# Reading the interface between a minibinder and a HIT domain protein

The target is a HIT domain-containing protein from an unclassified Deinococcus. Its site combines hydrophobic side chains, strand histidines and exposed loops carrying aromatic and acidic residues.

Target sequence: MTVRGCVICEKLAVLGTLPASENVWGTEHWAVVHAFDTALEGWLVLLSRTHALSYADLSDDAVQELGLVQKRLTDALRMVVGAQKTYAVTFAEHGDYPHLHVHVIPRMPDQAPEFKGPNIFKLLGVPADQAVSQERRNELAQQLNNHLNPKEQQ

The starting design is a three-helix minibinder of 65 residues: QRISDEELAEYAIRRMIPKGMSQDDAIDFAERYIRENPEKFEGDEAGVEEVIYRVRREIHAQFYG

All structures and binding outcomes here are computed by a predictive model, not measured. Each round edits the running best and is compared with it.

## Round 1: Position 58

Predicted binding, given aspartate in place of the binder's Glu58, stays about level. This helix 3 glutamate only grazes target His94, and the shorter aspartate makes no lasting contact. Keeping the charge while trimming a marginal side chain appears to matter little. The starting design remains the running best.

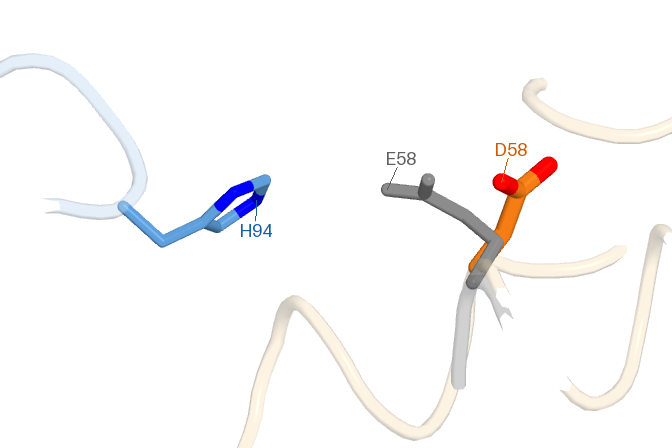
Aspartate in place of Glu58 near target His94, with the old side chain gray, the new one orange and target residues blue. Only one of the repeated predictions is pictured each time, with dashes for its possible hydrogen bonds; the text follows the consensus of the predictions, so the two can differ.

## Round 2: Positions 62 and 63

Two edits are made to helix 3: methionine in place of Gln62 and leucine in place of Phe63. The predicted outcome for binding is a large improvement.

Gln62 merely brushes target Val7, whereas methionine packs against target Tyr97, a good partner for a flexible, nonpolar chain. Position 63 trades target Val7 and Lys11 for Phe36. This round cannot divide the credit, and both edits are carried forward.

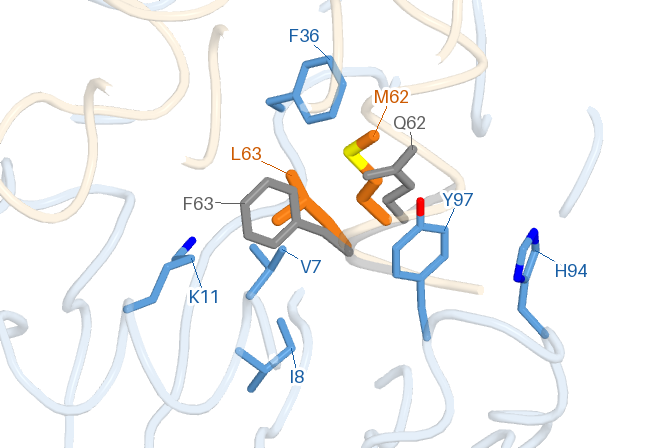
Methionine in place of Gln62 and leucine in place of Phe63, with target Val7, Lys11, Phe36 and Tyr97.

## Round 3: Position 64

Asparagine in place of the binder's Tyr64 greatly weakens predicted affinity. Near the end of helix 3, the tyrosine packs against target Ala35, Phe36 and Val45 and hydrogen-bonds to the Phe36 backbone. With asparagine, the binder cannot be placed reliably. A small polar residue probably leaves this hydrophobic pocket unfilled, so tyrosine stays.

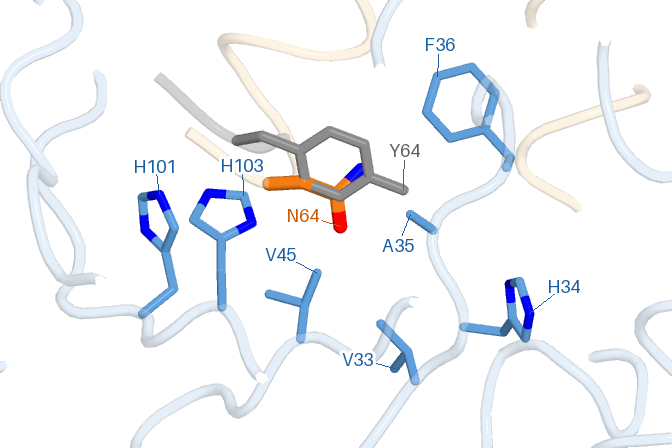
Asparagine in place of Tyr64, with target Ala35, Phe36, Val45 and His101.

## Round 4: Position 64

Tryptophan in place of Tyr64, when put into the running best, is predicted to be unfavorable to binding. The larger ring packs against target Val33 and Val45, and the backbone still bonds to target His101, but both the packing and the hydrogen bond with Phe36 disappear. The pocket seems to need a particular shape as well as aromatic bulk. Tyrosine is retained.

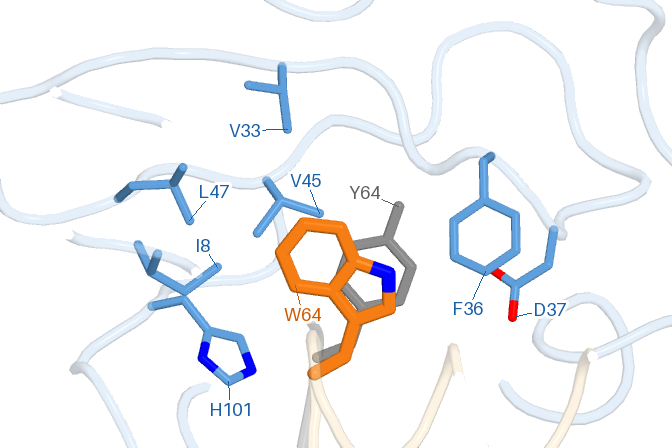
Tryptophan in place of Tyr64, with target Val33, Phe36, Val45 and His101.

## Round 5: Position 27

Modelled binding, given leucine in place of the binder's Ile27, rises. Both side chains pack against target Phe36 from helix 2, so that contact alone does not explain the gain. Leucine suits helices better and may seat the binder differently: its Arg14 now meets target Tyr97 and its Tyr64 reaches target Leu47, while its Ile59 leaves Phe36. Leucine joins the running best.

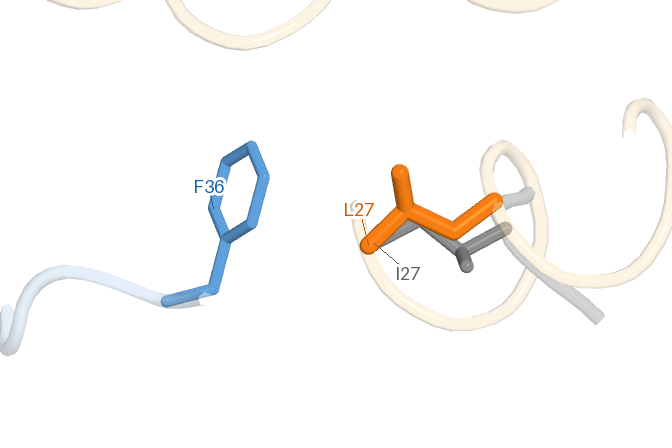
Leucine in place of Ile27, beside target Phe36.

## Round 6: Position 23

An edit is made to helix 2: methionine in place of Gln23. The computed outcome for binding is a steep decline.

Like glutamine, methionine packs against target Glu22 and Phe36 and bonds to Glu22 through its backbone. A polar amide may suit that acidic neighbor better, but the local contacts leave the drop unexplained. Farther away, binder Arg14 leaves target Tyr97 and binder Pro18 leaves target Glu10. Glutamine stays.

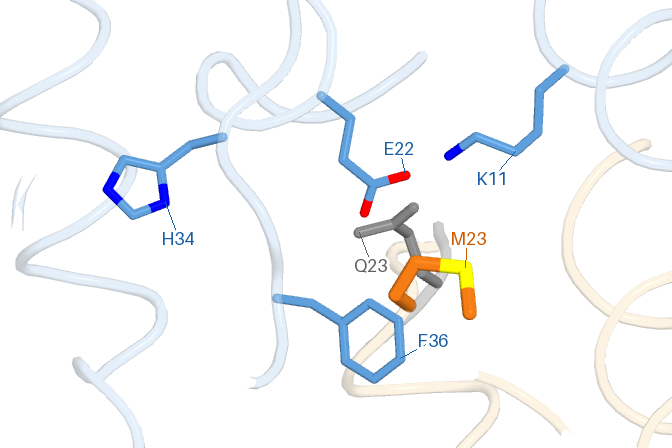
Methionine in place of Gln23, with target Glu22 and Phe36.

## Round 7: Position 27

Serine in place of the binder's Leu27 weakens predicted affinity. Leucine rests against target Phe36, while the small, polar serine hardly reaches it. Binder Ile59 regains contact with that ring, apparently without making up for the lost hydrophobic cover. Leucine is kept.

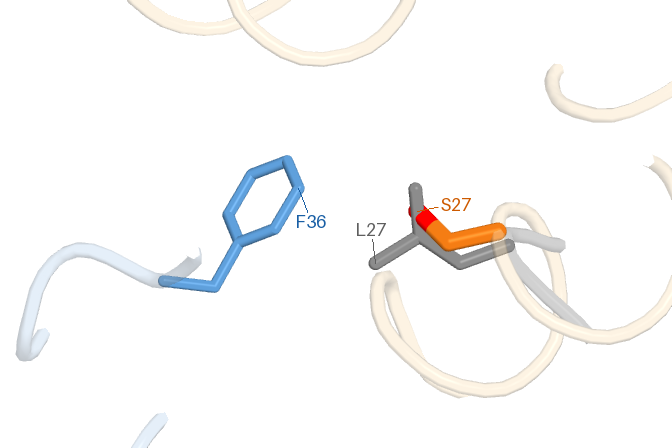
Serine in place of Leu27, beside target Phe36.

## Round 8: Position 56

In the running best, asparagine in place of Arg56 is predicted to be highly unfavorable to binding. From helix 3, arginine forms a salt bridge with target Asp37. Shorter and uncharged, asparagine finds no stable partner. Binder His60 picks up a hydrogen bond to Asp37, but this seems a poor substitute for the charge pair. Arginine remains.

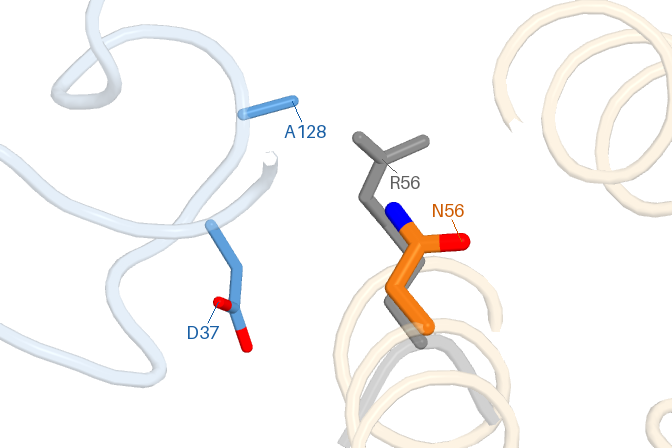
Asparagine in place of Arg56, with target Asp37 and Ala128.

## Round 9: Position 53

Predicted binding, given serine in place of the binder's Tyr53, drops sharply. This helix 3 tyrosine lies against target Pro127 and hydrogen-bonds to the backbone of target Gly125. Serine has a hydroxyl too, but makes no such bond and only skims the proline. The salt bridge from binder Arg56 also goes, suggesting that tyrosine steadies this whole edge. The edit is dropped.

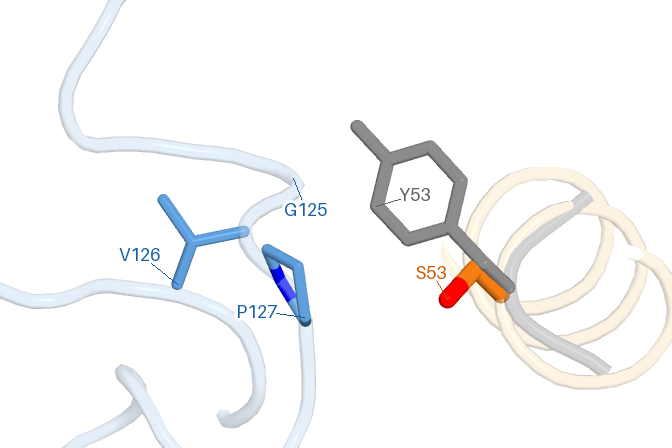
Serine in place of Tyr53, with target Gly125, Val126 and Pro127.

## Round 10: Positions 53 and 60

Two edits are made to helix 3: phenylalanine in place of Tyr53 and threonine in place of His60. The predicted outcome for binding is a large decline.

Phenylalanine packs against target Val126 and Pro127 but has no hydroxyl to bond with Gly125. Threonine keeps histidine's contact with target Leu124 and loses the one with Phe36. Either loss could matter, and neither edit is kept.

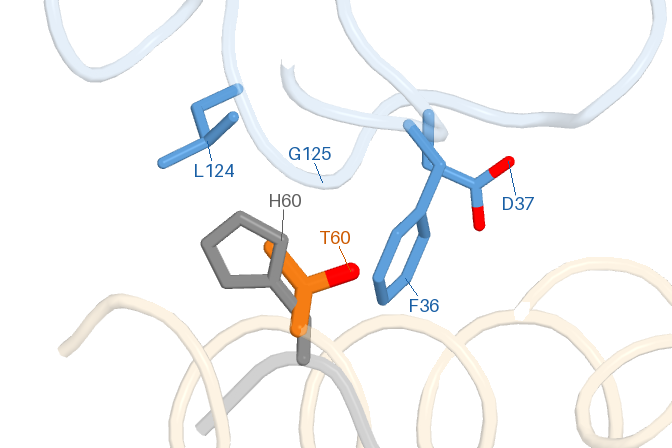
Threonine in place of His60, with target Phe36, Asp37, Leu124 and Gly125.

## Round 11: Positions 23 and 60

Together, methionine in place of the binder's Gln23 and threonine in place of its His60 weaken predicted affinity. Methionine again preserves glutamine's contacts. Threonine gives up target Phe36 but hydrogen-bonds to Asp37 and packs against Leu124 and Gly125.

The decline is milder than with methionine alone, so threonine may not be harmful in every setting. The running best is unchanged.

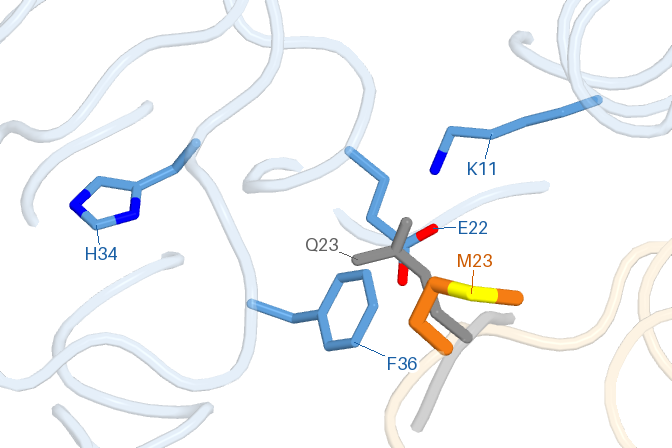
Methionine in place of Gln23, with target Lys11, Glu22, His34 and Phe36.

## Round 12: Positions 23 and 63

Glutamate in place of Gln23 and proline in place of Leu63, when put into the running best, are predicted to be strongly unfavorable to binding. No dependable bound arrangement emerges.

Glutamate would bring a negative charge beside target Glu22. Proline could distort helix 3 just ahead of binder Tyr64, where leucine lightly touches target Val7, Ile8, Phe36 and His101. The two possible causes cannot be separated, and both edits are discarded.

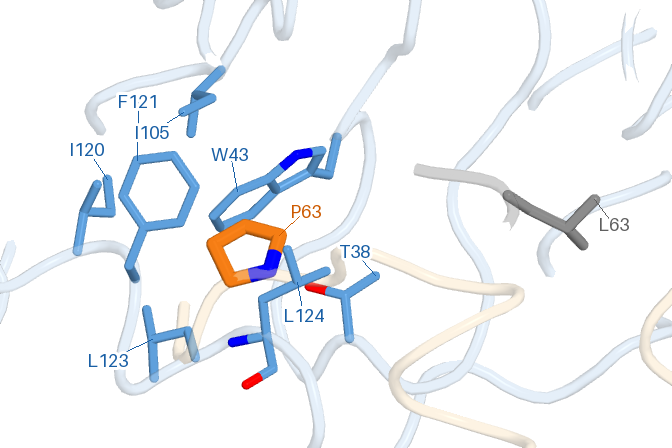
Proline in place of Leu63, with the variant laid onto the earlier design's pose and target Trp43, Ile105, Phe121 and Leu124 drawn.

## Round 13: Position 63

Computed binding, given phenylalanine in place of the binder's Leu63, drops. The restored ring packs against target Val7 and Lys11, as it does in the starting design, yet leucine's lighter contacts fare better. The smaller side chain may let its neighbors settle more comfortably.

This reversal suggests that leucine contributes to the gain in round 2, while leaving methionine's share open. Leucine stays.

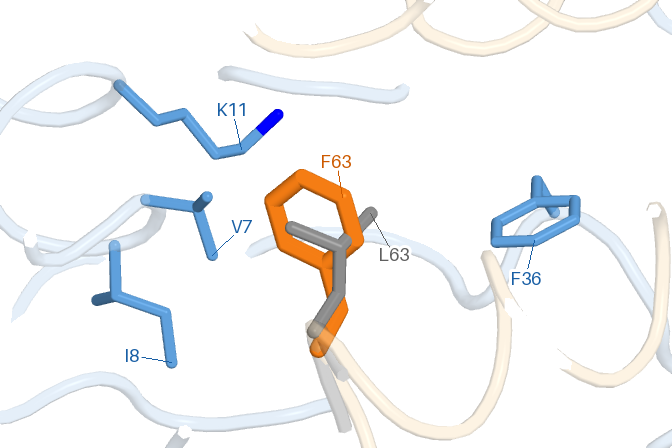
Phenylalanine in place of Leu63, with target Val7, Ile8, Lys11 and Phe36.

## Round 14: Position 65

An edit is made at the binder's C-terminus: tyrosine in place of Gly65. The predicted outcome for binding is a severe decline.

Tyrosine keeps glycine's backbone hydrogen bonds to target Ala92 and His101 and adds packing against target Glu93 and His94. These contacts do not account for the result, though a bulky residue may strain a spot that glycine fits easily. Glycine is retained.

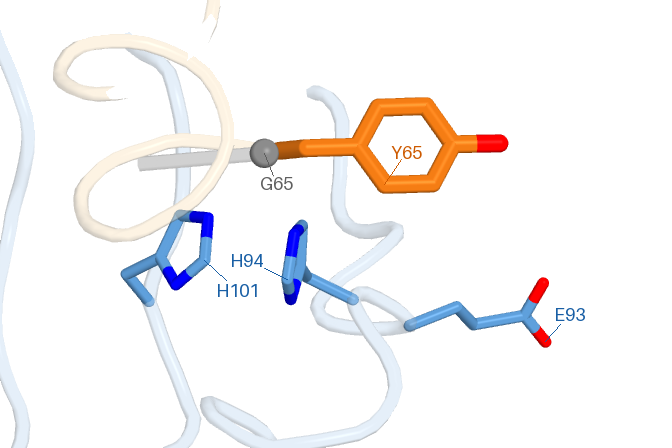
Tyrosine in place of Gly65, with target Glu93, His94 and His101.

## Round 15: Position 24

Tyrosine in place of the binder's Asp24 greatly weakens predicted affinity. This helix 2 aspartate packs against target Gln134 and forms a salt bridge with target Arg137, despite lying near the like-charged Glu22. With tyrosine, the binder's placement becomes uncertain. Lost charge pairing, added bulk or both may be responsible. Aspartate stays.

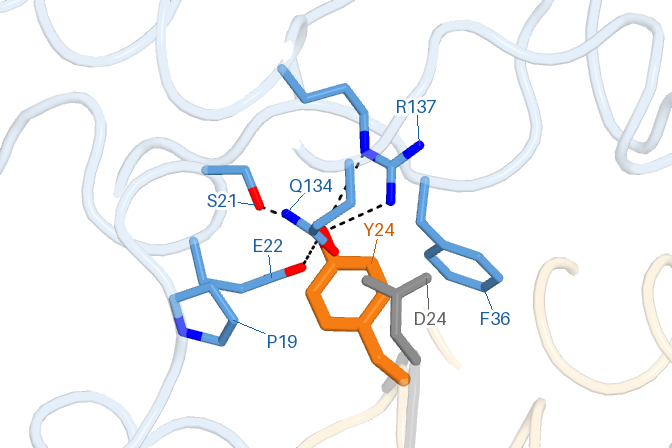
Tyrosine in place of Asp24, with target Glu22, Gln134 and Arg137.

## Round 16: Position 12

Isoleucine in place of Ala12, when put into the running best, is predicted to be favorable to binding. Neither residue holds a contact with the target, so the effect is presumably indirect, perhaps through helix 1 packing within the binder. Binder Pro18 gains contact with target Val7, and binder Asp24 no longer sits close to target Glu22, although binder Glu10 now approaches the like-charged target Asp96. Isoleucine is carried forward.

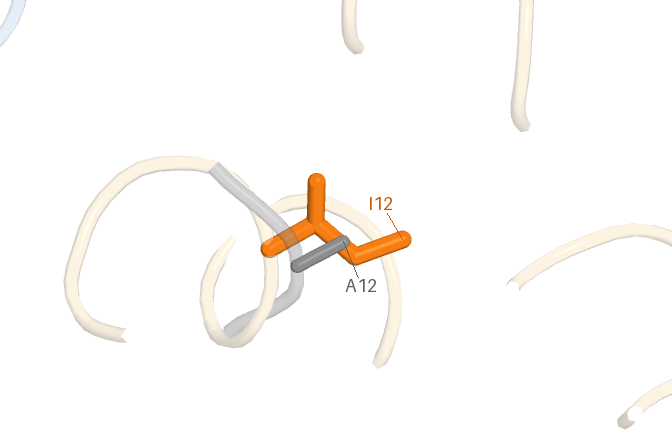
Isoleucine in place of Ala12, with no target residue close enough to be drawn.

## The resulting design

The best design overall carries Ile12, Leu27, Met62 and Leu63. Its interface is modelled with confidence, and it is predicted to bind far better than the starting design.

Final sequence: QRISDEELAEYIIRRMIPKGMSQDDALDFAERYIRENPEKFEGDEAGVEEVIYRVRREIHAMLYG

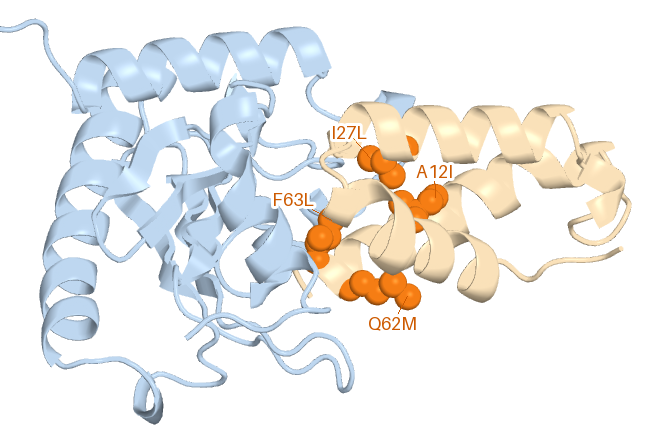
The whole final complex, with the target pale blue, the binder pale orange and side chains that differ from the start as orange spheres.

## What this target wants

The predictions favor a hydrophobic center around target Phe36. Binder Tyr64 fills the pocket it forms with Val33, Val45 and Leu47, while leucines at binder positions 27 and 63 and histidine at 60 also meet its ring. Binder Met62 rests on target Tyr97, and a terminal glycine offers backbone hydrogen bonds without bulk.

Around that center, they favor specific polar partners: binder Arg56 for target Asp37, binder Asp24 for target Arg137, binder Gln23 beside target Glu22, and binder Tyr53 for target Gly125 and Pro127. Away from the interface, isoleucine is preferred over alanine at binder position 12.

On the binder, the predictions argue against breaking either salt bridge, putting small polar residues at 27, 53 or 64, using methionine at 23, or adding bulk at 63, 64 or 65. Extra contacts alone do not ensure better predicted binding.